The target is the bacterial phosphoribosylformylglycinamidine synthase subunit PurS.

Target sequence: MWDVLVEVRLHPGIADPQGSTIERSLPTLGFEVVSNVRVGKAMRFSVEAPDEVAARATVEALSARVLANPVLEETIVTLAAAEPAPA

Starting minibinder sequence: SNDEEEEQLQKDLAILNFWLSDLVGQAKFVLDFAEGLPGEDVDYDEVMDSFEAVYKNLLLVRKKYGDTEKKRKLIDEFERKILDIVEEFRRNQ

Every structure and binding outcome here is computed, not measured in an experiment.

## Round 1: Positions 33 and 40

Is a binder with aspartate in place of Phe33 and methionine in place of Glu40 a predicted downgrade from the starting design? Yes, a large one.

Binder Phe33 originally rests against target Thr21 and Ser25, and binder Glu40 also meets Ser25. The variant cannot be placed reliably, so its contacts are unknown. Trading an aromatic ring for a short, charged group may spoil the packing, but the two mutations cannot be judged separately. The starting design remains the incumbent.

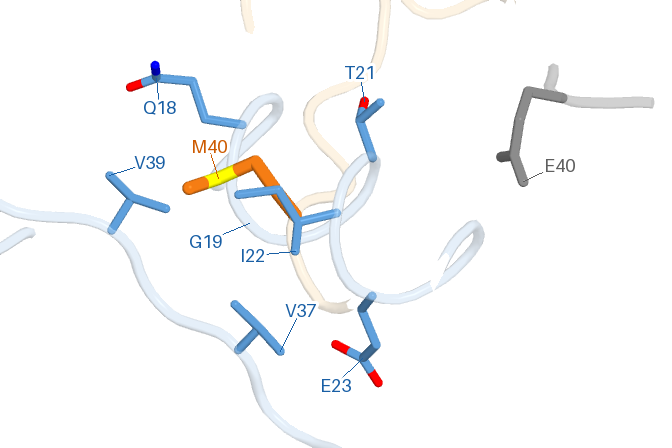
Methionine in place of Glu40, overlaid on the earlier pose near target Thr21, Ile22 and Glu23, with the old side chain gray, the new one orange and target residues blue. These views use one predicted model apiece and draw its polar contacts as dashes; the text goes by what most predictions agree on, which may be fewer bonds.

## Round 2: Position 29

Does leucine in place of Phe29 make a stronger or a weaker predicted binder than the incumbent? A weaker one.

In the binder's first helix, Phe29 lies against target Gln18 and Ile22. Leucine keeps Gln18 but meets Thr21 instead of Ile22. The pose shifts, gaining a salt bridge to target Arg24 and losing one to Arg65. The larger, flatter ring probably fits this helical surface better, and Phe29 stays.

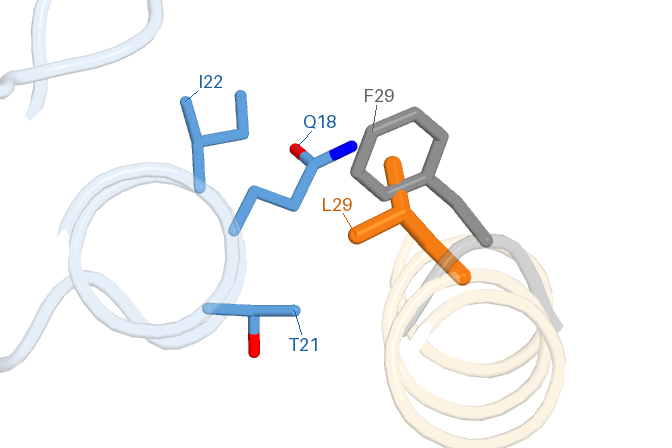
Leucine in place of Phe29, beside target Gln18, Thr21 and Ile22.

## Round 3: Position 61

Is predicted binding worse with threonine in place of Val61? No, it is better.

This mutation adds a hydroxyl to the binder's second helix with little change in size. Neither side chain holds a consistent target contact in this comparison, although binder Leu37 gains one with target Leu29. The local contacts do not explain the improvement. Thr61 is carried forward.

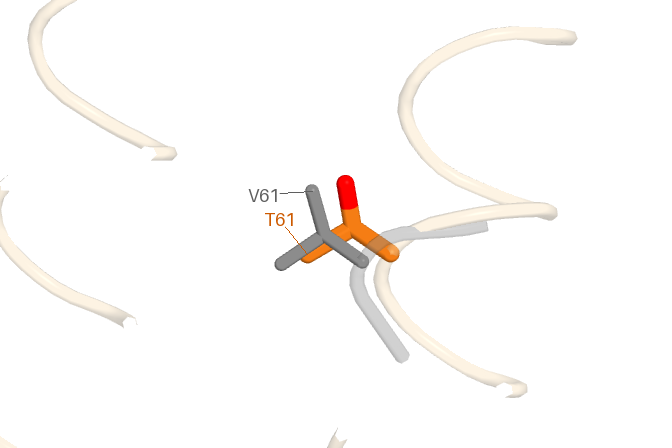
Threonine in place of Val61, with no target residue near enough to draw.

## Round 4: Position 57

Should methionine in place of Asn57 count as a predicted downgrade from the incumbent? Yes, a large one.

Asn57, in the binder's second helix, hydrogen bonds to target Asn69. Methionine lies against target Pro70 and Val71 instead. Binder Leu23 also loses target Leu72, and binder Glu46 loses a hydrogen bond to target Ser20. In this setting, the new nonpolar packing apparently fails to repay those losses. The incumbent stands.

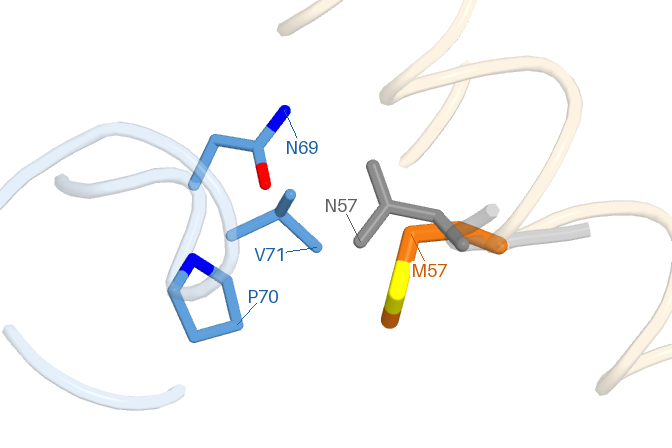
Methionine in place of Asn57, beside target Asn69, Pro70 and Val71.

## Round 5: Position 65

With phenylalanine in place of Tyr65, is the binder expected to be stronger or weaker? Stronger.

Tyr65, in the binder's second helix, has no lasting target contact, whereas phenylalanine settles against target Pro70 and Val71. Removing the hydroxyl plausibly suits this nonpolar patch. The pose also shifts, bringing binder Glu46 and Ser50 into contact with target Arg24 while some first-helix contacts are lost, so the benefit may not be wholly local. Phe65 joins Thr61 in the incumbent.

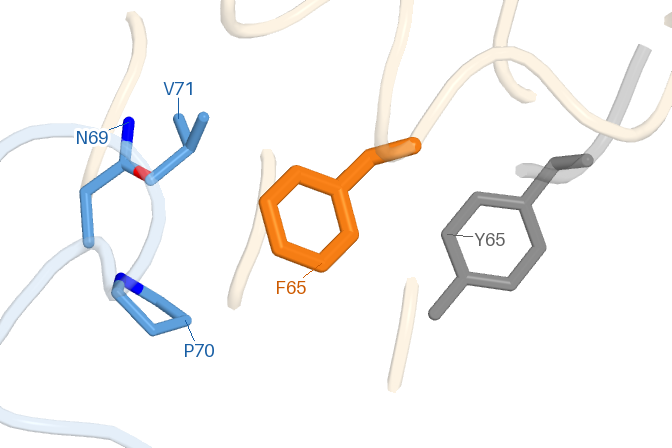
Phenylalanine in place of Tyr65 near target Asn69, Pro70 and Val71, with the old binder overlaid on the new pose.

## Round 6: Position 40

Does tyrosine in place of Glu40 worsen predicted binding? No, it is about equivalent.

Glu40, in a binder loop, touches target Thr28. Tyrosine keeps that contact and adds target Ser25, but a ring against these small polar residues seems to offer little. The incumbent keeps Glu40.

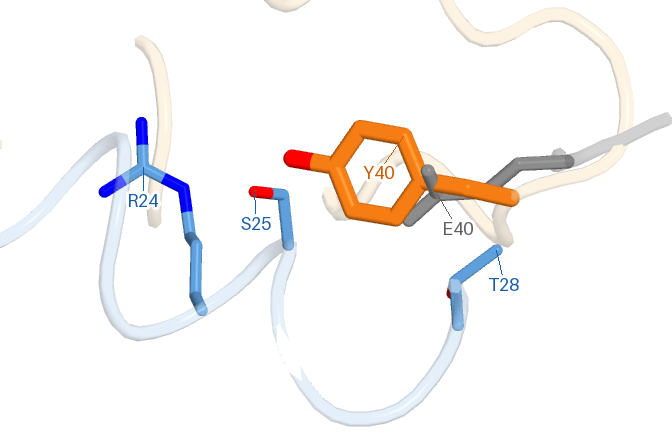
Tyrosine in place of Glu40, beside target Arg24, Ser25 and Thr28.

## Round 7: Position 46

Is aspartate in place of Glu46 a computed step down from the incumbent? No, essentially a lateral move.

Glu46, in the binder's second helix, rests against target Arg24. The shorter aspartate preserves both the charge and the contact, and adds a backbone hydrogen bond with that arginine. Either length appears acceptable, and Glu46 stays.

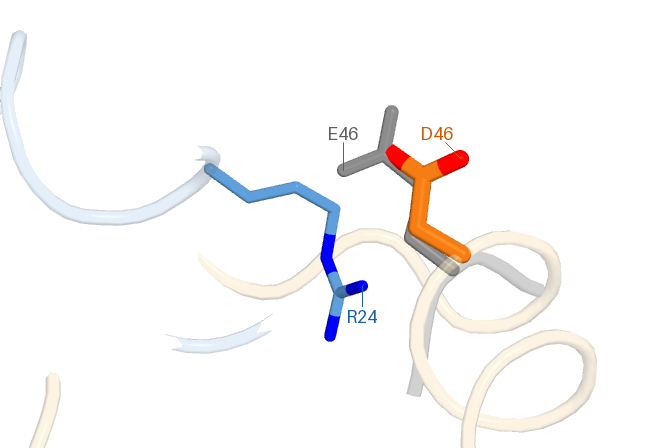
Aspartate in place of Glu46, beside target Arg24.

## Round 8: Position 54

Which describes methionine in place of Val54: stronger predicted binding, or weaker? Weaker.

From the binder's second helix, both side chains meet target Pro17, so the contacts alone do not explain the drop. The longer, more flexible methionine may be harder to accommodate while reaching no new partner. Val54 is retained.

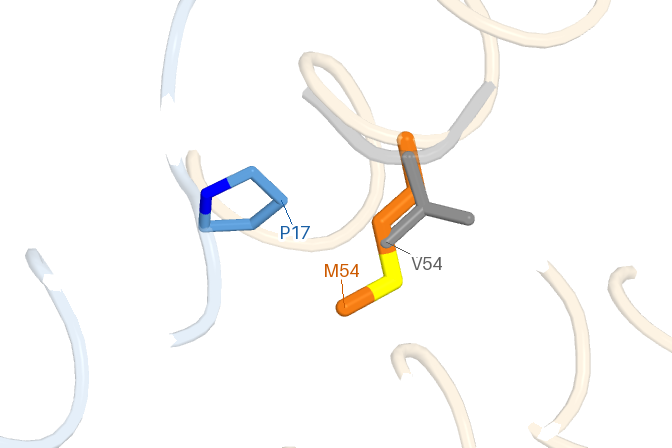
Methionine in place of Val54, beside target Pro17.

## Round 9: Positions 18 and 19

Is modelled binding worse with isoleucine in place of Phe18 and serine in place of Trp19? Yes, far worse.

In the binder's first helix, Phe18 only grazes target Val66 and Leu67, and isoleucine just brushes Val66. Binder Trp19 does much more, hydrogen bonding to the backbone of target Val66 and covering Ala68, Asn69 and Pro70. Serine keeps only Asn69, and binder Phe65 loses target Val71. The missing tryptophan is the likelier cause, though this pair does not isolate it. Neither mutation is kept.

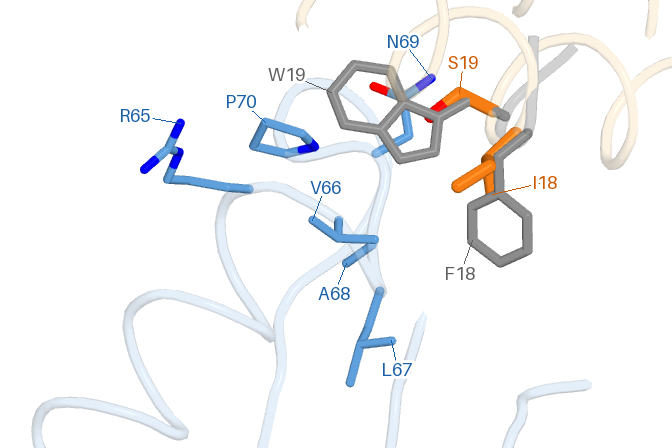
Serine in place of Trp19 and isoleucine in place of Phe18, along target Arg65 to Pro70.

## Round 10: Positions 33 and 57

Should methionine in place of both Phe33 and Asn57 be considered a predicted downgrade? No, an upgrade.

Binder Phe33 touches target Thr21, Ile22 and Ser25, while Met33 keeps only Thr21. In the incumbent, binder Asn57 hydrogen bonds to the backbone of target Ala15 and touches Leu72. Met57 instead reaches a hydrophobic cluster of target Leu10, Ile14, Pro17 and Leu72, and binder Leu60 gains target Val71.

The same Met57 fares badly in round 4, where it meets different partners. The pose shift that accompanies Phe65, the mutation at position 33, or both may let it reach this cluster. Neither methionine can take sole credit, and both enter the incumbent.

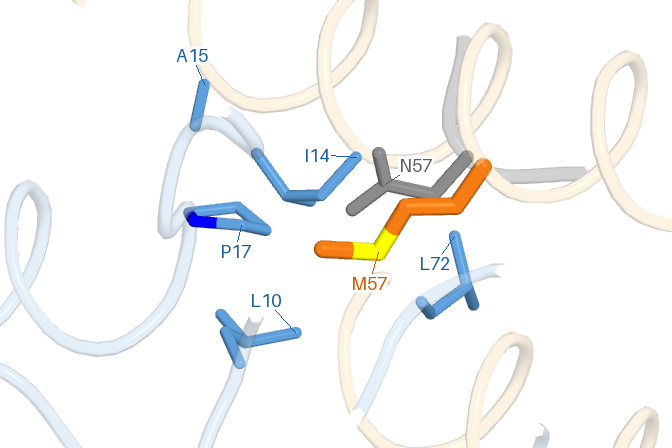
Methionine in place of Asn57, among target Leu10, Ile14, Ala15, Pro17 and Leu72.

## Round 11: Position 50

Does aspartate in place of Ser50 strengthen or weaken predicted binding? Neither; it is about the same.

Ser50, in the binder's second helix, touches target Pro17 and hydrogen bonds to Arg24. Aspartate keeps Pro17, forms a salt bridge with Arg24 and hydrogen bonds to target Thr21. Binder Glu46, however, loses its backbone hydrogen bond with Arg24. That loss and the cost of stripping water from a charge may cancel the gains. Ser50 stays.

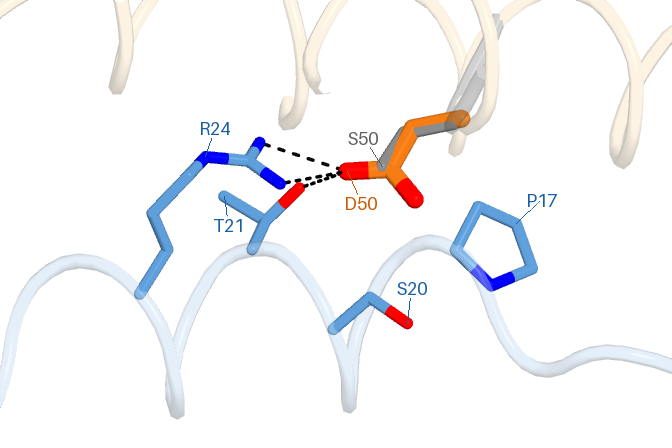
Aspartate in place of Ser50, beside target Pro17, Ser20, Thr21 and Arg24.

## Round 12: Position 19

Is serine in place of Trp19, on its own, predicted to bind worse than the incumbent? Yes, far worse.

Serine touches and hydrogen bonds to target Asn69, but gives up Ala68, Pro70 and the bond to the Val66 backbone. Binder Phe65 again loses target Val71. This mutation alone is enough for a large drop, probably because a small polar group cannot replace the broad indole ring. Trp19 remains.

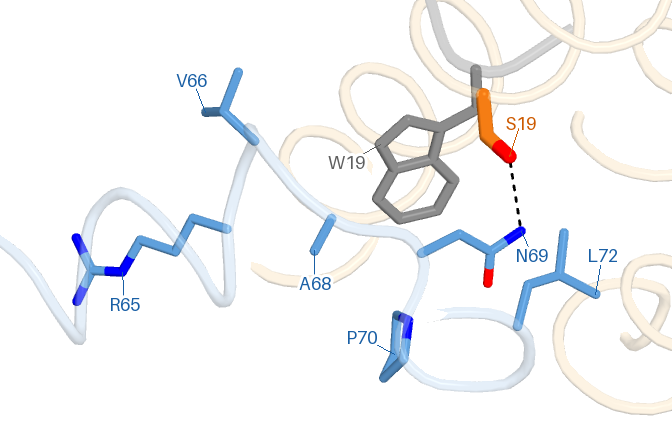
Serine in place of Trp19, near target Val66, Ala68, Asn69 and Pro70.

## Round 13: Position 60

Is tyrosine in place of Leu60 an expected downgrade? No, the two are roughly level.

Leu60, in the binder's second helix, lies against target Val71 and Leu72. Tyrosine keeps both and reaches target Ile14. Elsewhere, binder Asp41 gains a hydrogen bond to target Thr28, while binder Glu46 lets go of target Arg24. There seems to be room for a ring but no net reward, so Leu60 stays.

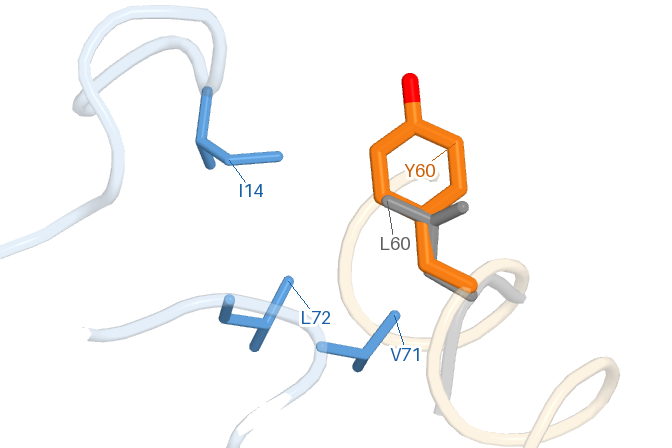
Tyrosine in place of Leu60, beside target Ile14, Val71 and Leu72.

## Round 14: Position 19

Does threonine in place of Trp19 give stronger or weaker computed binding? Much weaker.

Like serine, threonine touches and hydrogen bonds to target Asn69 without replacing tryptophan's other contacts. Binder Phe65 loses both target Pro70 and Val71, and binder Ile15 moves from target Val66 to Arg65. This suggests that the indole also supports neighbouring contacts. The incumbent is unchanged.

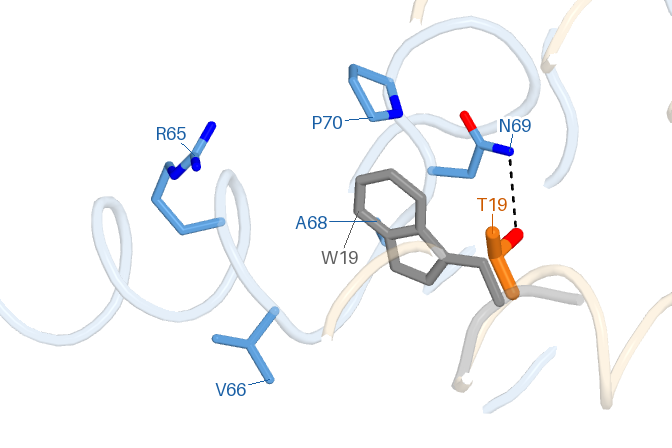
Threonine in place of Trp19, near target Arg65, Val66, Ala68, Asn69 and Pro70.

## Round 15: Positions 22 and 26

Is predicted binding worse with serine in place of Asp22 and histidine in place of Gln26? Yes, it is worse.

Both positions lie in the binder's first helix. Asp22 forms a salt bridge with target Lys41 while sitting near the like charge of target Glu73. Serine hardly reaches Lys41. Binder Gln26 rests on target Gln18, and histidine adds a hydrogen bond there and a contact with target Pro17. Despite those additions the pair loses ground, and its effects cannot be separated. Neither mutation is kept.

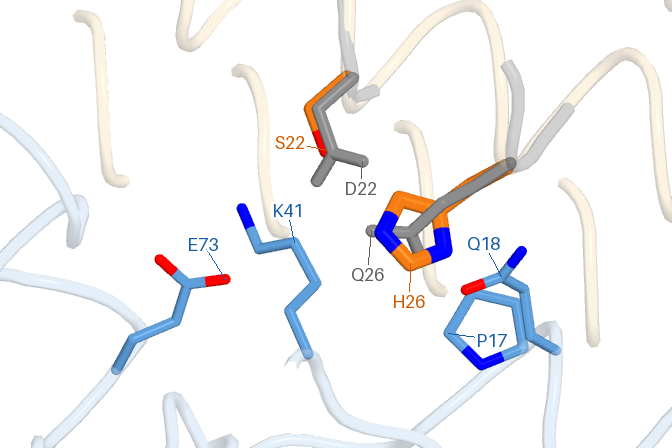
Histidine in place of Gln26 and serine in place of Asp22, with target Pro17, Gln18, Lys41 and Glu73.

## Round 16: Position 22

Does proline in place of Asp22 amount to a predicted downgrade? No, essentially a sideways move.

Proline makes no persistent target contact. Binder Ser50 gains a hydrogen bond to target Ser20, and binder Leu60 loses target Val71. Losing the attraction to target Lys41 may be offset by relief from repulsion by Glu73. The salt bridge thus looks dispensable, and its loss alone is unlikely to explain round 15. Asp22 stays.

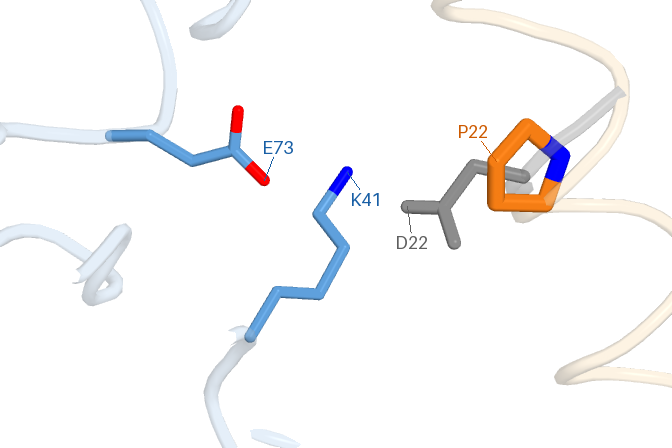
Proline in place of Asp22, near target Lys41 and Glu73.

## What the predictions favor

The best design overall is the round 10 variant, with Met33, Met57, Thr61 and Phe65. It is predicted to bind far better than the start, with a confidently modelled interface.

Final sequence: SNDEEEEQLQKDLAILNFWLSDLVGQAKFVLDMAEGLPGEDVDYDEVMDSFEAVYKMLLLTRKKFGDTEKKRKLIDEFERKILDIVEEFRRNQ

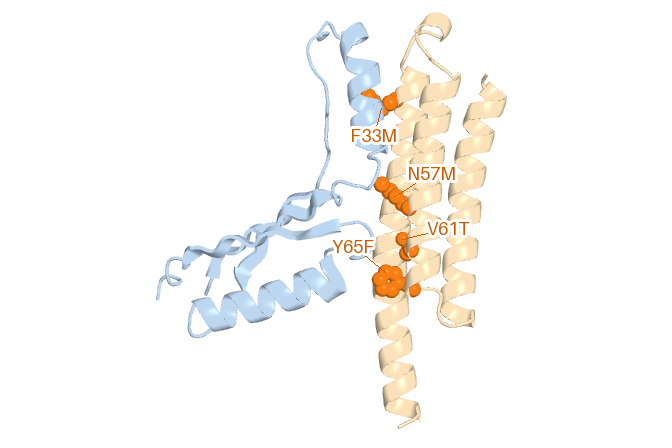
The final complex, with the target pale blue, the binder pale orange and side chains that differ from the start as orange spheres.

The predictions most clearly favor tryptophan at binder position 19, bonded to the backbone of target Val66 and covering Ala68 to Pro70. Nearby, they prefer phenylalanine to tyrosine at binder position 65, against target Pro70 and Val71. They also prefer threonine to valine at position 61, which hydrogen bonds to target Asn69 in the final model.

Along the target helix that begins at Pro17, they favor the binder's aromatic Phe29 and compact Val54. Binder Met57 appears to suit the cluster of target Leu10, Ile14, Pro17 and Leu72, but is favored only in a design that also has Met33 and Phe65.

Binder positions 22, 40, 46, 50 and 60 each tolerate an alternative without predicted gain, even where contacts are added. The changes to avoid are small polar residues at 19, leucine at 29, methionine at 54, and the pairings of Asp33 with Met40 and Ser22 with His26.